The target was a protein-tyrosine-phosphatase from Bacteroidota.

Target sequence: MIKVLFVCSKNKWRSRTAETIFKNTAGLHVRSAGTERSAQIRLTQKLIEWAEVIFVMENKHKTRIQKTFRAALENQELVVLDIPDLYPYMDEALIKLLEDSVAYYFEEE

Starting antibody Fv, with heavy and light chains each numbered sequentially: VH: EVQLVQSGAEVKKPGESLKISCRGSGYGFNRNRIGWVRQMPGKGLEWMGIIFMYANDTRYSPSFQGQVTISADKSINTAYLQWSSLKASDTAMYYCARVEIRGSLRSNALEYWGQGTLVTVSS VL: DIQMTQSPSSLSASVGDRVTITCRASQSIGNYLNWYQQKPGKTPKLLIYAASNLQSGVPSRFSGSGSGTDFTLTISSLQPEDFATYYCQQTKRISYTSFGQGTKVEIK

In silico complex, binder last:
Amino acid sequence: MIKVLFVCSKNKWRSRTAETIFKNTAGLHVRSAGTERSAQIRLTQKLIEWAEVIFVMENKHKTRIQKTFRAALENQELVVLDIPDLYPYMDEALIKLLEDSVAYYFEEE
Amino acid sequence: EVQLVQSGAEVKKPGESLKISCRGSGYGFNRNRIGWVRQMPGKGLEWMGIIFMYANDTRYSPSFQGQVTISADKSINTAYLQWSSLKASDTAMYYCARVEIRGSLRSNALEYWGQGTLVTVSS
Amino acid sequence: DIQMTQSPSSLSASVGDRVTITCRASQSIGNYLNWYQQKPGKTPKLLIYAASNLQSGVPSRFSGSGSGTDFTLTISSLQPEDFATYYCQQTKRISYTSFGQGTKVEIK
């Protein structure tokens, strides 16, 4: 099981959509969090340490994690998906972007 | 037939810049992690840092932070090691190696190594 | 930060001898310990990964043991091609991985 963490700002739409669509994917153990204080699930050092790969929606999320959780970032890859804050929860276009990006990252060949 | 092919040996003077390369083949670019290892003449192996190739995310050993730049070009599956101003003490063999991230074992071992790039810095 | 201490720094041995090299970590690293062989003028070669797993193509006379802080590489019957320098490496923290200083194995 590969431990995957999805991160956006508030953990309402983008990262929650990602958790929902990938939670039953074989070989993946998925969680989500937000970088903002107001997030539904707030990103913590424990969540970062749990993850093996961290997908963030925008570069600003990567920068925030690198500044705030530097000591916890030892073995994790931070992958920026470049998915803008334009989509509501479970939006069809958002789902396709997430599925395509995550599938591409896990391509072995 | 995983291969890491490094650029050729370099002879340089102090103060010159240098960029050496490590090109991978026989495996996919994604999820690759390339480490750099220094070996000074007659000395042991020293970890310099790692790049996560897909994310272009670089992590440096404390001893090498600010001393070198590790980078990548995803389009040609190539990692780089770069100095802005070489010192005589940079004379060494430099290896790149692919970090193993297979499944449940999580060894992080350096399974595949480049052939090495000898850098000689002298007046 | 995790320091790796190998012993001995060097040893002389004869073909057929049993050779033991130890590696100690300054804190527990679980089984995140790898062993490498380097012959003069050659690229390092992975021998053992995750403390005790023999890499493909490595002769069975090589074995690794230990966990936590104390690890051992054993060569059950030294062969002429085994005269080399051996390195341990901790990989619990890949960003801050570290090698032992090496153990040179020479012909007596």

No binding was measured; all structures and outcomes here are computed predictions.

Trial 1 combined heavy R31W and R106P, which were expected to weaken the complex greatly. Heavy R31 had rested against target Y105 and F106 and formed a salt bridge with E108, while heavy R106 had paired with target E52. The variant could not be placed reliably, perhaps partly because neither replacement could supply the positive charge for those pairings.

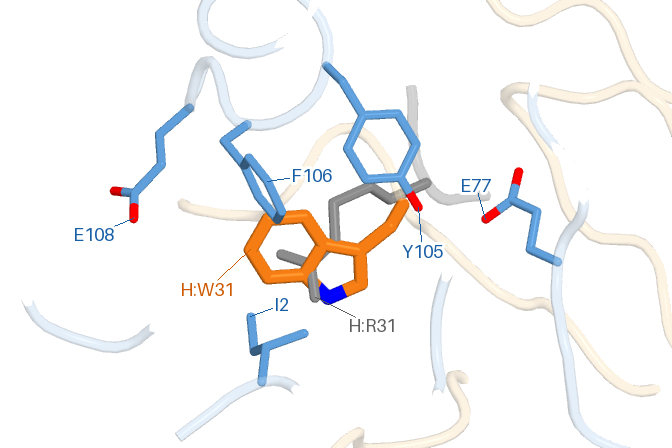
Heavy R31W near target Y105, F106 and E108, with the old side chain gray, the new one orange and target residues blue. Each close-up shows one of several predicted models, with close polar atoms joined by dashes; the text goes by what most predictions agree on, which may be fewer bonds.

Trial 2, heavy R31M, F52D and A55E, was predicted to be strongly affinity-lowering. Heavy F52 had lain against target Q76 and E77, and the heavy A55 backbone had hydrogen-bonded to E77. No dependable pose emerged. Two new carboxylates beside that glutamate plausibly caused repulsion, although heavy R31 was lost too.

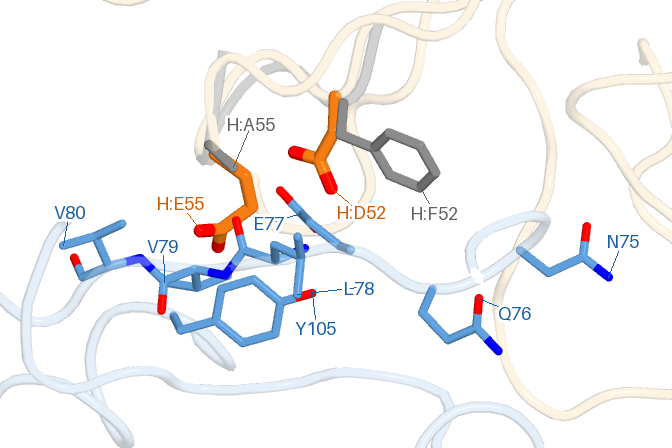
Heavy A55E and F52D, laid onto the earlier pose, near target Q76, E77 and L78.

For trial 3, the model suggested that heavy R31Q with light I94V left affinity lower than before. Light I94 had met target N75 through both a backbone hydrogen bond and packing. Valine offered less surface, and glutamine lacked the charge to pair with target E108, but the uncertain pose left either explanation unconfirmed.

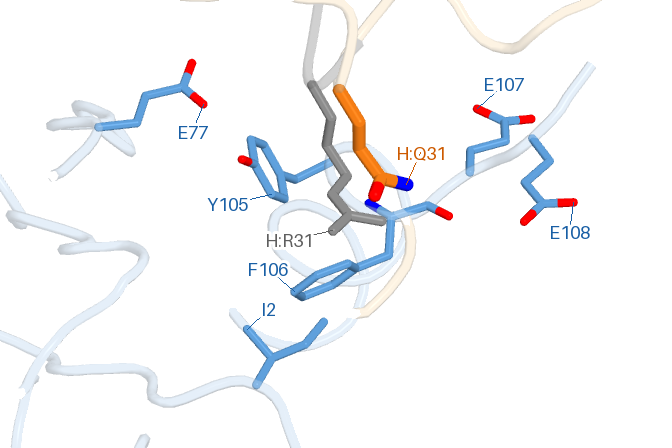
Heavy R31Q near target Y105, F106 and E108.

Trial 4 introduced heavy A55S, I101L and R106N with light K92Y, and was expected to strengthen the complex. Heavy S55 kept the backbone bond to target E77 and added one from its hydroxyl, a small donor well suited to a carboxylate. Heavy L101 settled against target I2 and E52, where isoleucine had made no lasting contact. Heavy N106 touched target E52 without the former salt bridge, and light Y92 preserved the backbone bond to target N75.

Elsewhere, heavy R33 and S104 gained bonds to the backbone of target E52 and M1, respectively, while light R93 lost its salt bridge with target E74. No single mutation could be credited, and all four entered the baseline.

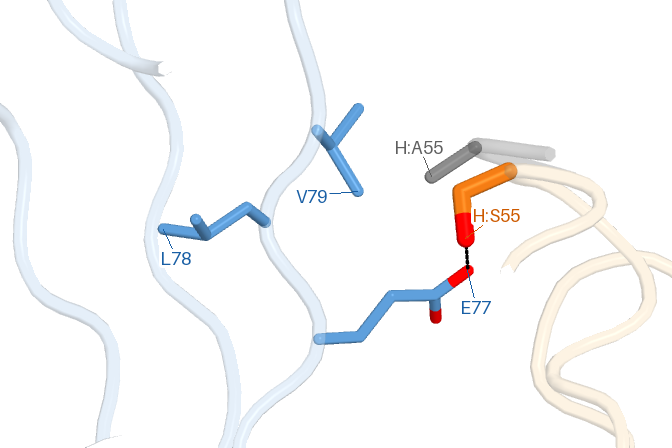
Heavy A55S beside target E77, L78 and V79.

Trial 5, heavy R31I, G103Y and S104I, came out as sharply affinity-lowering in the prediction. The backbones of heavy G103 and S104 had bonded to target E52 and M1. Bulkier side chains may have distorted this part of CDR-H3, while heavy I31 could not pair with target E108. The variant's position remained unresolved.

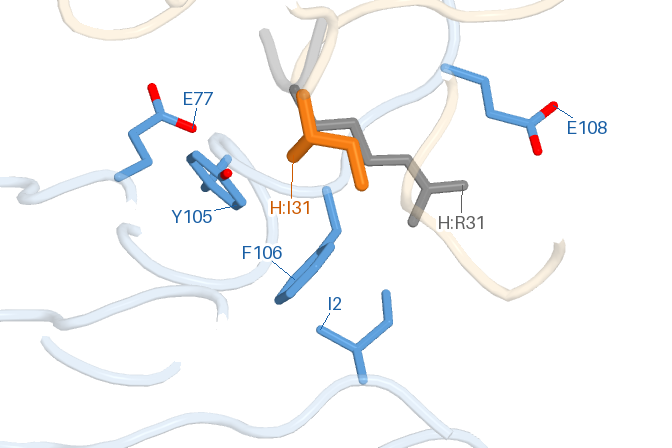
Heavy R31I near target Y105, F106 and E108.

In trial 6, heavy Y54T and G103H with light Y96L left modelled affinity far below the baseline. The heavy Y54 ring had nestled against target V79, Y104 and Y105, a hydrophobic patch that threonine was probably too small to cover. Heavy G103 had bonded to target E52, and light Y96 had only grazed target E74. No trustworthy pose was available to separate the effects.

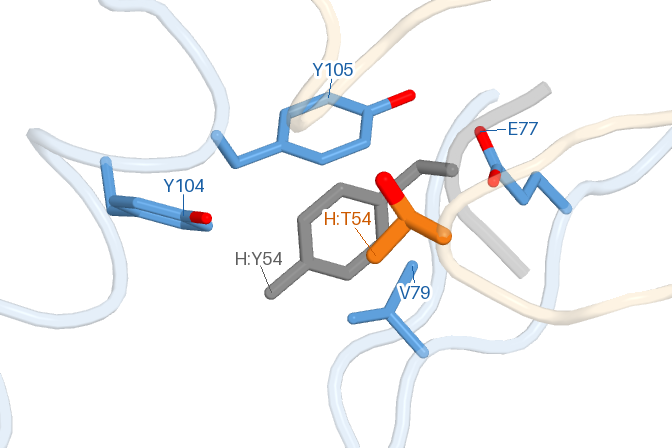
Heavy Y54T near target V79, Y104 and Y105.

Trial 7 paired heavy Y27V with G28L and was expected to leave the complex about as stable as before. Both positions had only brushed the target's acidic C-terminus. Now heavy V27 and F29 leaned on target E108, and heavy L28 made a backbone bond with target E109. Heavy R31 exchanged its salt bridge for a bond to the target F106 backbone. Gains and losses apparently balanced, and the baseline was kept.

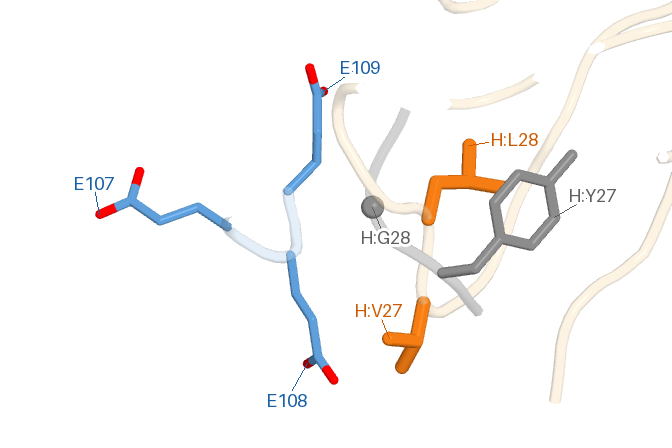
Heavy G28L and Y27V near target E107, E108 and E109.

Trial 8, heavy R33N and N106K with light R93K and I94K, was predicted to be severely affinity-lowering. Heavy R33 had reached the backbone of target E52 and N75, and heavy N106 had touched E52. Light R93 and I94 had engaged the target loop at A71, E74 and N75. No reliable pose formed; asparagine's shorter reach and the loss of isoleucine's hydrophobic surface were both possible causes.

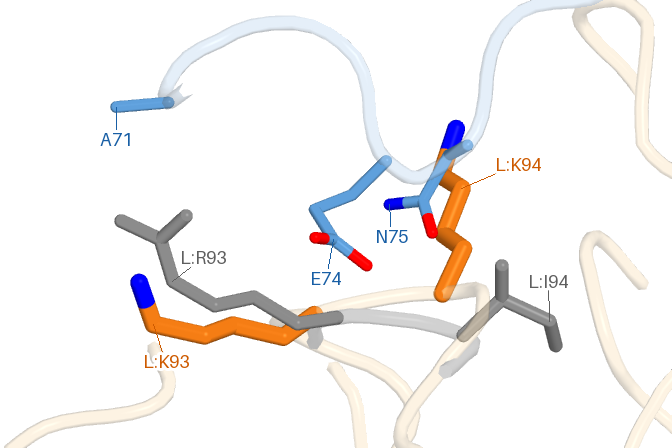
Light I94K and R93K, laid onto the earlier pose, near target A71, E74 and N75.

For trial 9, the model suggested that heavy G26E, R33K and L101D reduced affinity. Heavy E26 stayed at the fringe near target E109, but heavy K33 and D101 had no persistent contacts, and heavy S104 and N106 lost theirs. Lysine probably could not reproduce arginine's spread of hydrogen-bond donors, while aspartate was a poor match for hydrophobic target I2 and acidic E52.

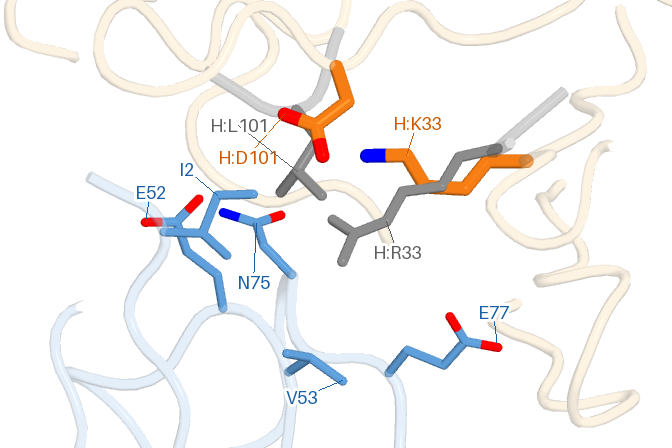
Heavy R33K and L101D near target I2, E52 and N75.

Trial 10 made heavy G26Q, Y54E and S55D with light Y32W, and was expected to weaken the complex considerably. Heavy G26 and light Y32 had contributed little or no contact. The other mutations put negative charge where a ring had covered target V79, Y104 and Y105 and a hydroxyl had bonded to E77. These were the likelier causes, though the variant could not be positioned with confidence.

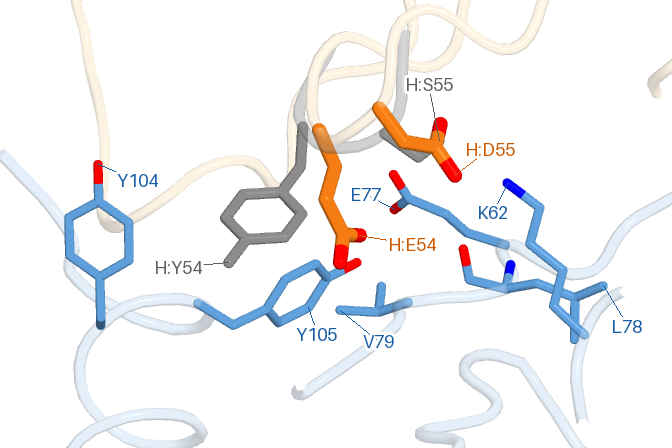
Heavy Y54E and S55D, laid onto the earlier pose, near target E77, V79, Y104 and Y105.

Trial 11, heavy R31K, R59G and L101I with light Y96K, was computed to be strongly affinity-lowering, with no settled pose. Glycine removed the heavy R59 side chain that had bonded to the target Q76 backbone, and heavy I101 restored a residue that had earlier failed to contact target I2 and E52. Heavy K31 retained a positive charge and light K96 added one, but these evidently did not rescue the combination.

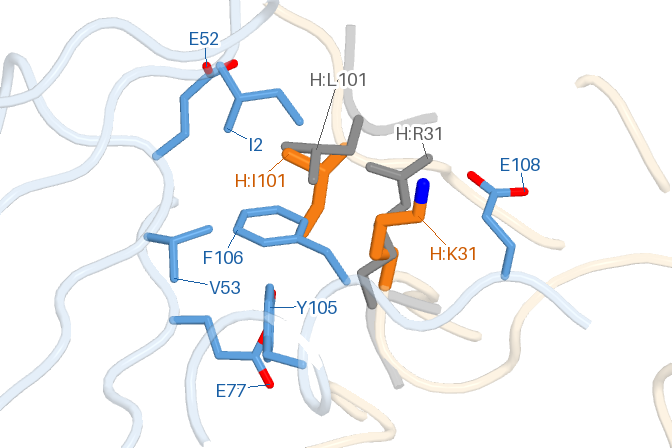
Heavy R31K and L101I near target I2, E52, Y105 and E108.

In trial 12, heavy R33Q, D57Y and R102N with light R93W left predicted affinity much lower than before. Heavy D57 and R102 had been marginal contacts, whereas heavy R33 had bonded to the backbone of target E52 and N75, and light R93 to that of A71. Losing these long donors may have mattered most, but the pose was too uncertain to tell.

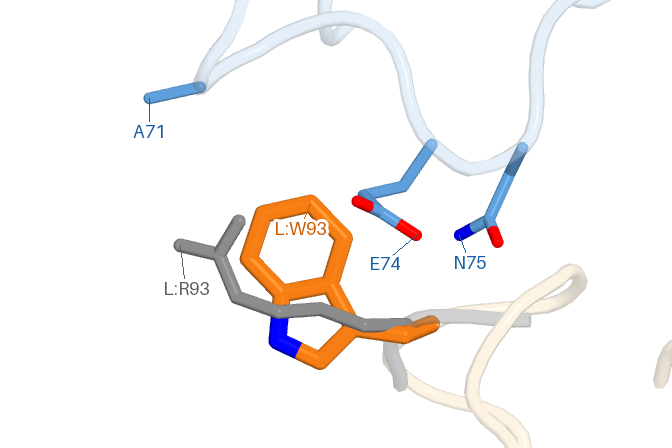
Light R93W, laid onto the earlier pose, near target A71, E74 and N75.

Trial 13 combined heavy Y54F and N108R with light Y96R, and was expected to strengthen the complex. Heavy F54 still covered target V79, Y104 and Y105, suggesting that the ring mattered more than the hydroxyl. Heavy R108 lay against target N75, which asparagine had scarcely reached, and light R96 turned a glancing contact with target E74 into a salt bridge. Although heavy S104 and light S95 lost backbone bonds to target M1 and E74, respectively, the three mutations joined the baseline.

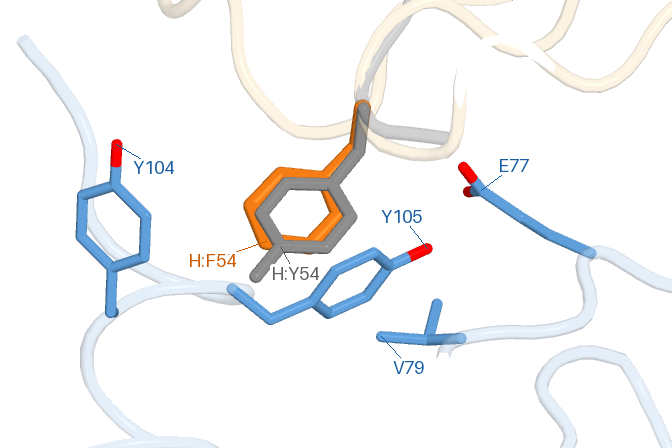
Heavy Y54F beside target V79, Y104 and Y105.

Trial 14, light R93K and R96S, was predicted to be affinity-enhancing. Light K93 stayed against target E74 as arginine had. Light S96 replaced the salt bridge with hydrogen bonds to E74 from both backbone and hydroxyl. Neighbouring light S95 traded its side-chain bond to the E74 carboxylate for bonds involving the backbone of one partner or the other. A close hydrogen-bond network seemed to suit this glutamate, and both mutations were carried forward.

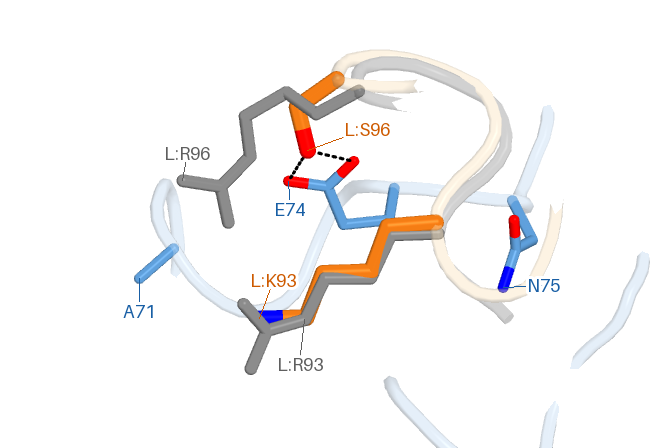
Light R93K and R96S near target A71, E74 and N75.

For trial 15, the model suggested that heavy N30F with D57L lowered affinity steeply. Heavy N30 had donated a hydrogen bond to the target Y104 backbone; phenylalanine could not, and only skimmed that residue. Heavy L57 remained in loose contact around target Q66 and L78, and light S95 lost its backbone-to-backbone bond with target E74. The lost bonds probably contributed, without clearly explaining so large a drop.

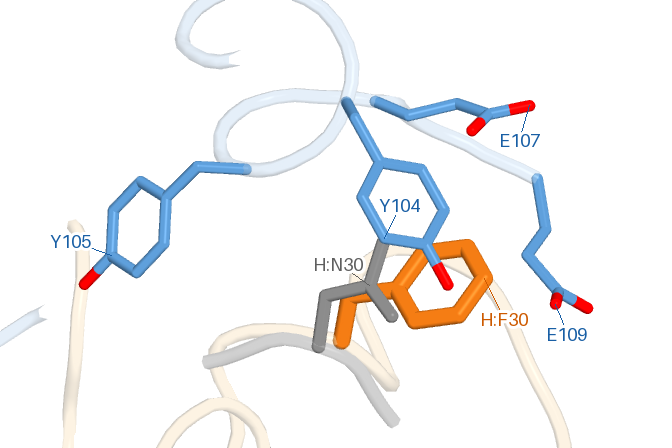
Heavy N30F near target Y104 and Y105.

Trial 16 tested heavy R31D and N106T, which were expected to weaken the complex. Heavy D31 still touched target Y105 but no longer reached F106, and heavy T106 lost the faint contact with target E52. A short, negative side chain plausibly fitted poorly beside those rings and the target's acidic tail. The baseline stood.

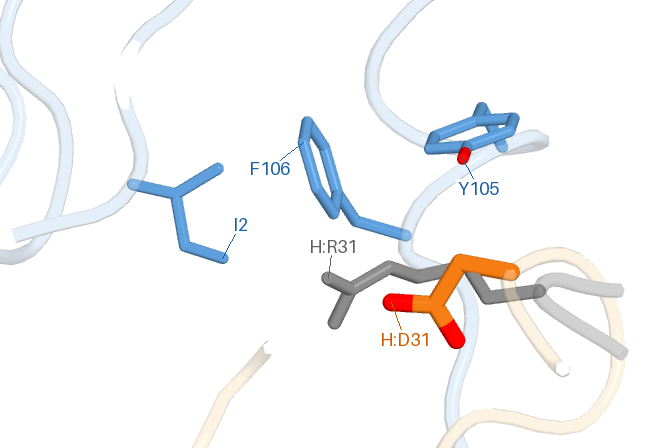
Heavy R31D near target I2, Y105 and F106.

The best design came from trial 14, carrying heavy Y54F, A55S, I101L, R106N and N108R with light K92Y, R93K and Y96S. Its predicted binding was far better than that of the starting design, and its interface was modelled with moderate confidence.

Final sequence: VH: EVQLVQSGAEVKKPGESLKISCRGSGYGFNRNRIGWVRQMPGKGLEWMGIIFMFSNDTRYSPSFQGQVTISADKSINTAYLQWSSLKASDTAMYYCARVELRGSLNSRALEYWGQGTLVTVSS VL: DIQMTQSPSSLSASVGDRVTITCRASQSIGNYLNWYQQKPGKTPKLLIYAASNLQSGVPSRFSGSGSGTDFTLTISSLQPEDFATYYCQQTYKISSTSFGQGTKVEIK

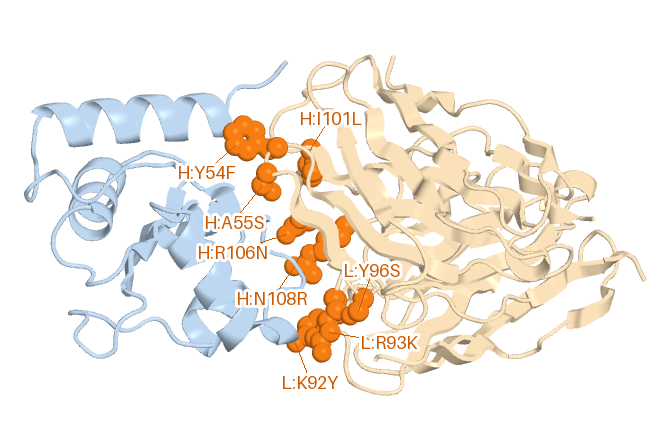
The whole final complex, with the target pale blue, the binder pale orange and side chains differing from the start as orange spheres.

The predictions favored a binder that gripped the target's E74–N75 loop, the following strand and the Y104–F106 helical patch. At the loop, light Y92 and I94 supplied backbone bonds to N75, light K93 rested against E74, and small polar light S95 and S96 hydrogen-bonded to E74. Long donors at heavy R59 and R108 reached the target L73 and Q76 backbone and N75, respectively. The strand suited an aromatic heavy F52 against Q76 and E77, and a small hydroxyl at heavy S55 bonding to E77 and the L78 backbone. The helical patch suited a ring at heavy 54, a donor at heavy N30 and the long heavy R31 side chain.

The predictions disfavored acidic residues at heavy 52, 54, 55 and 101, and bulk at heavy 103. Every variant replacing heavy R31 or R33 also fared worse, although R33 had no steady contact in the final interface. Because mutations were always made in groups, these preferences remained inferences.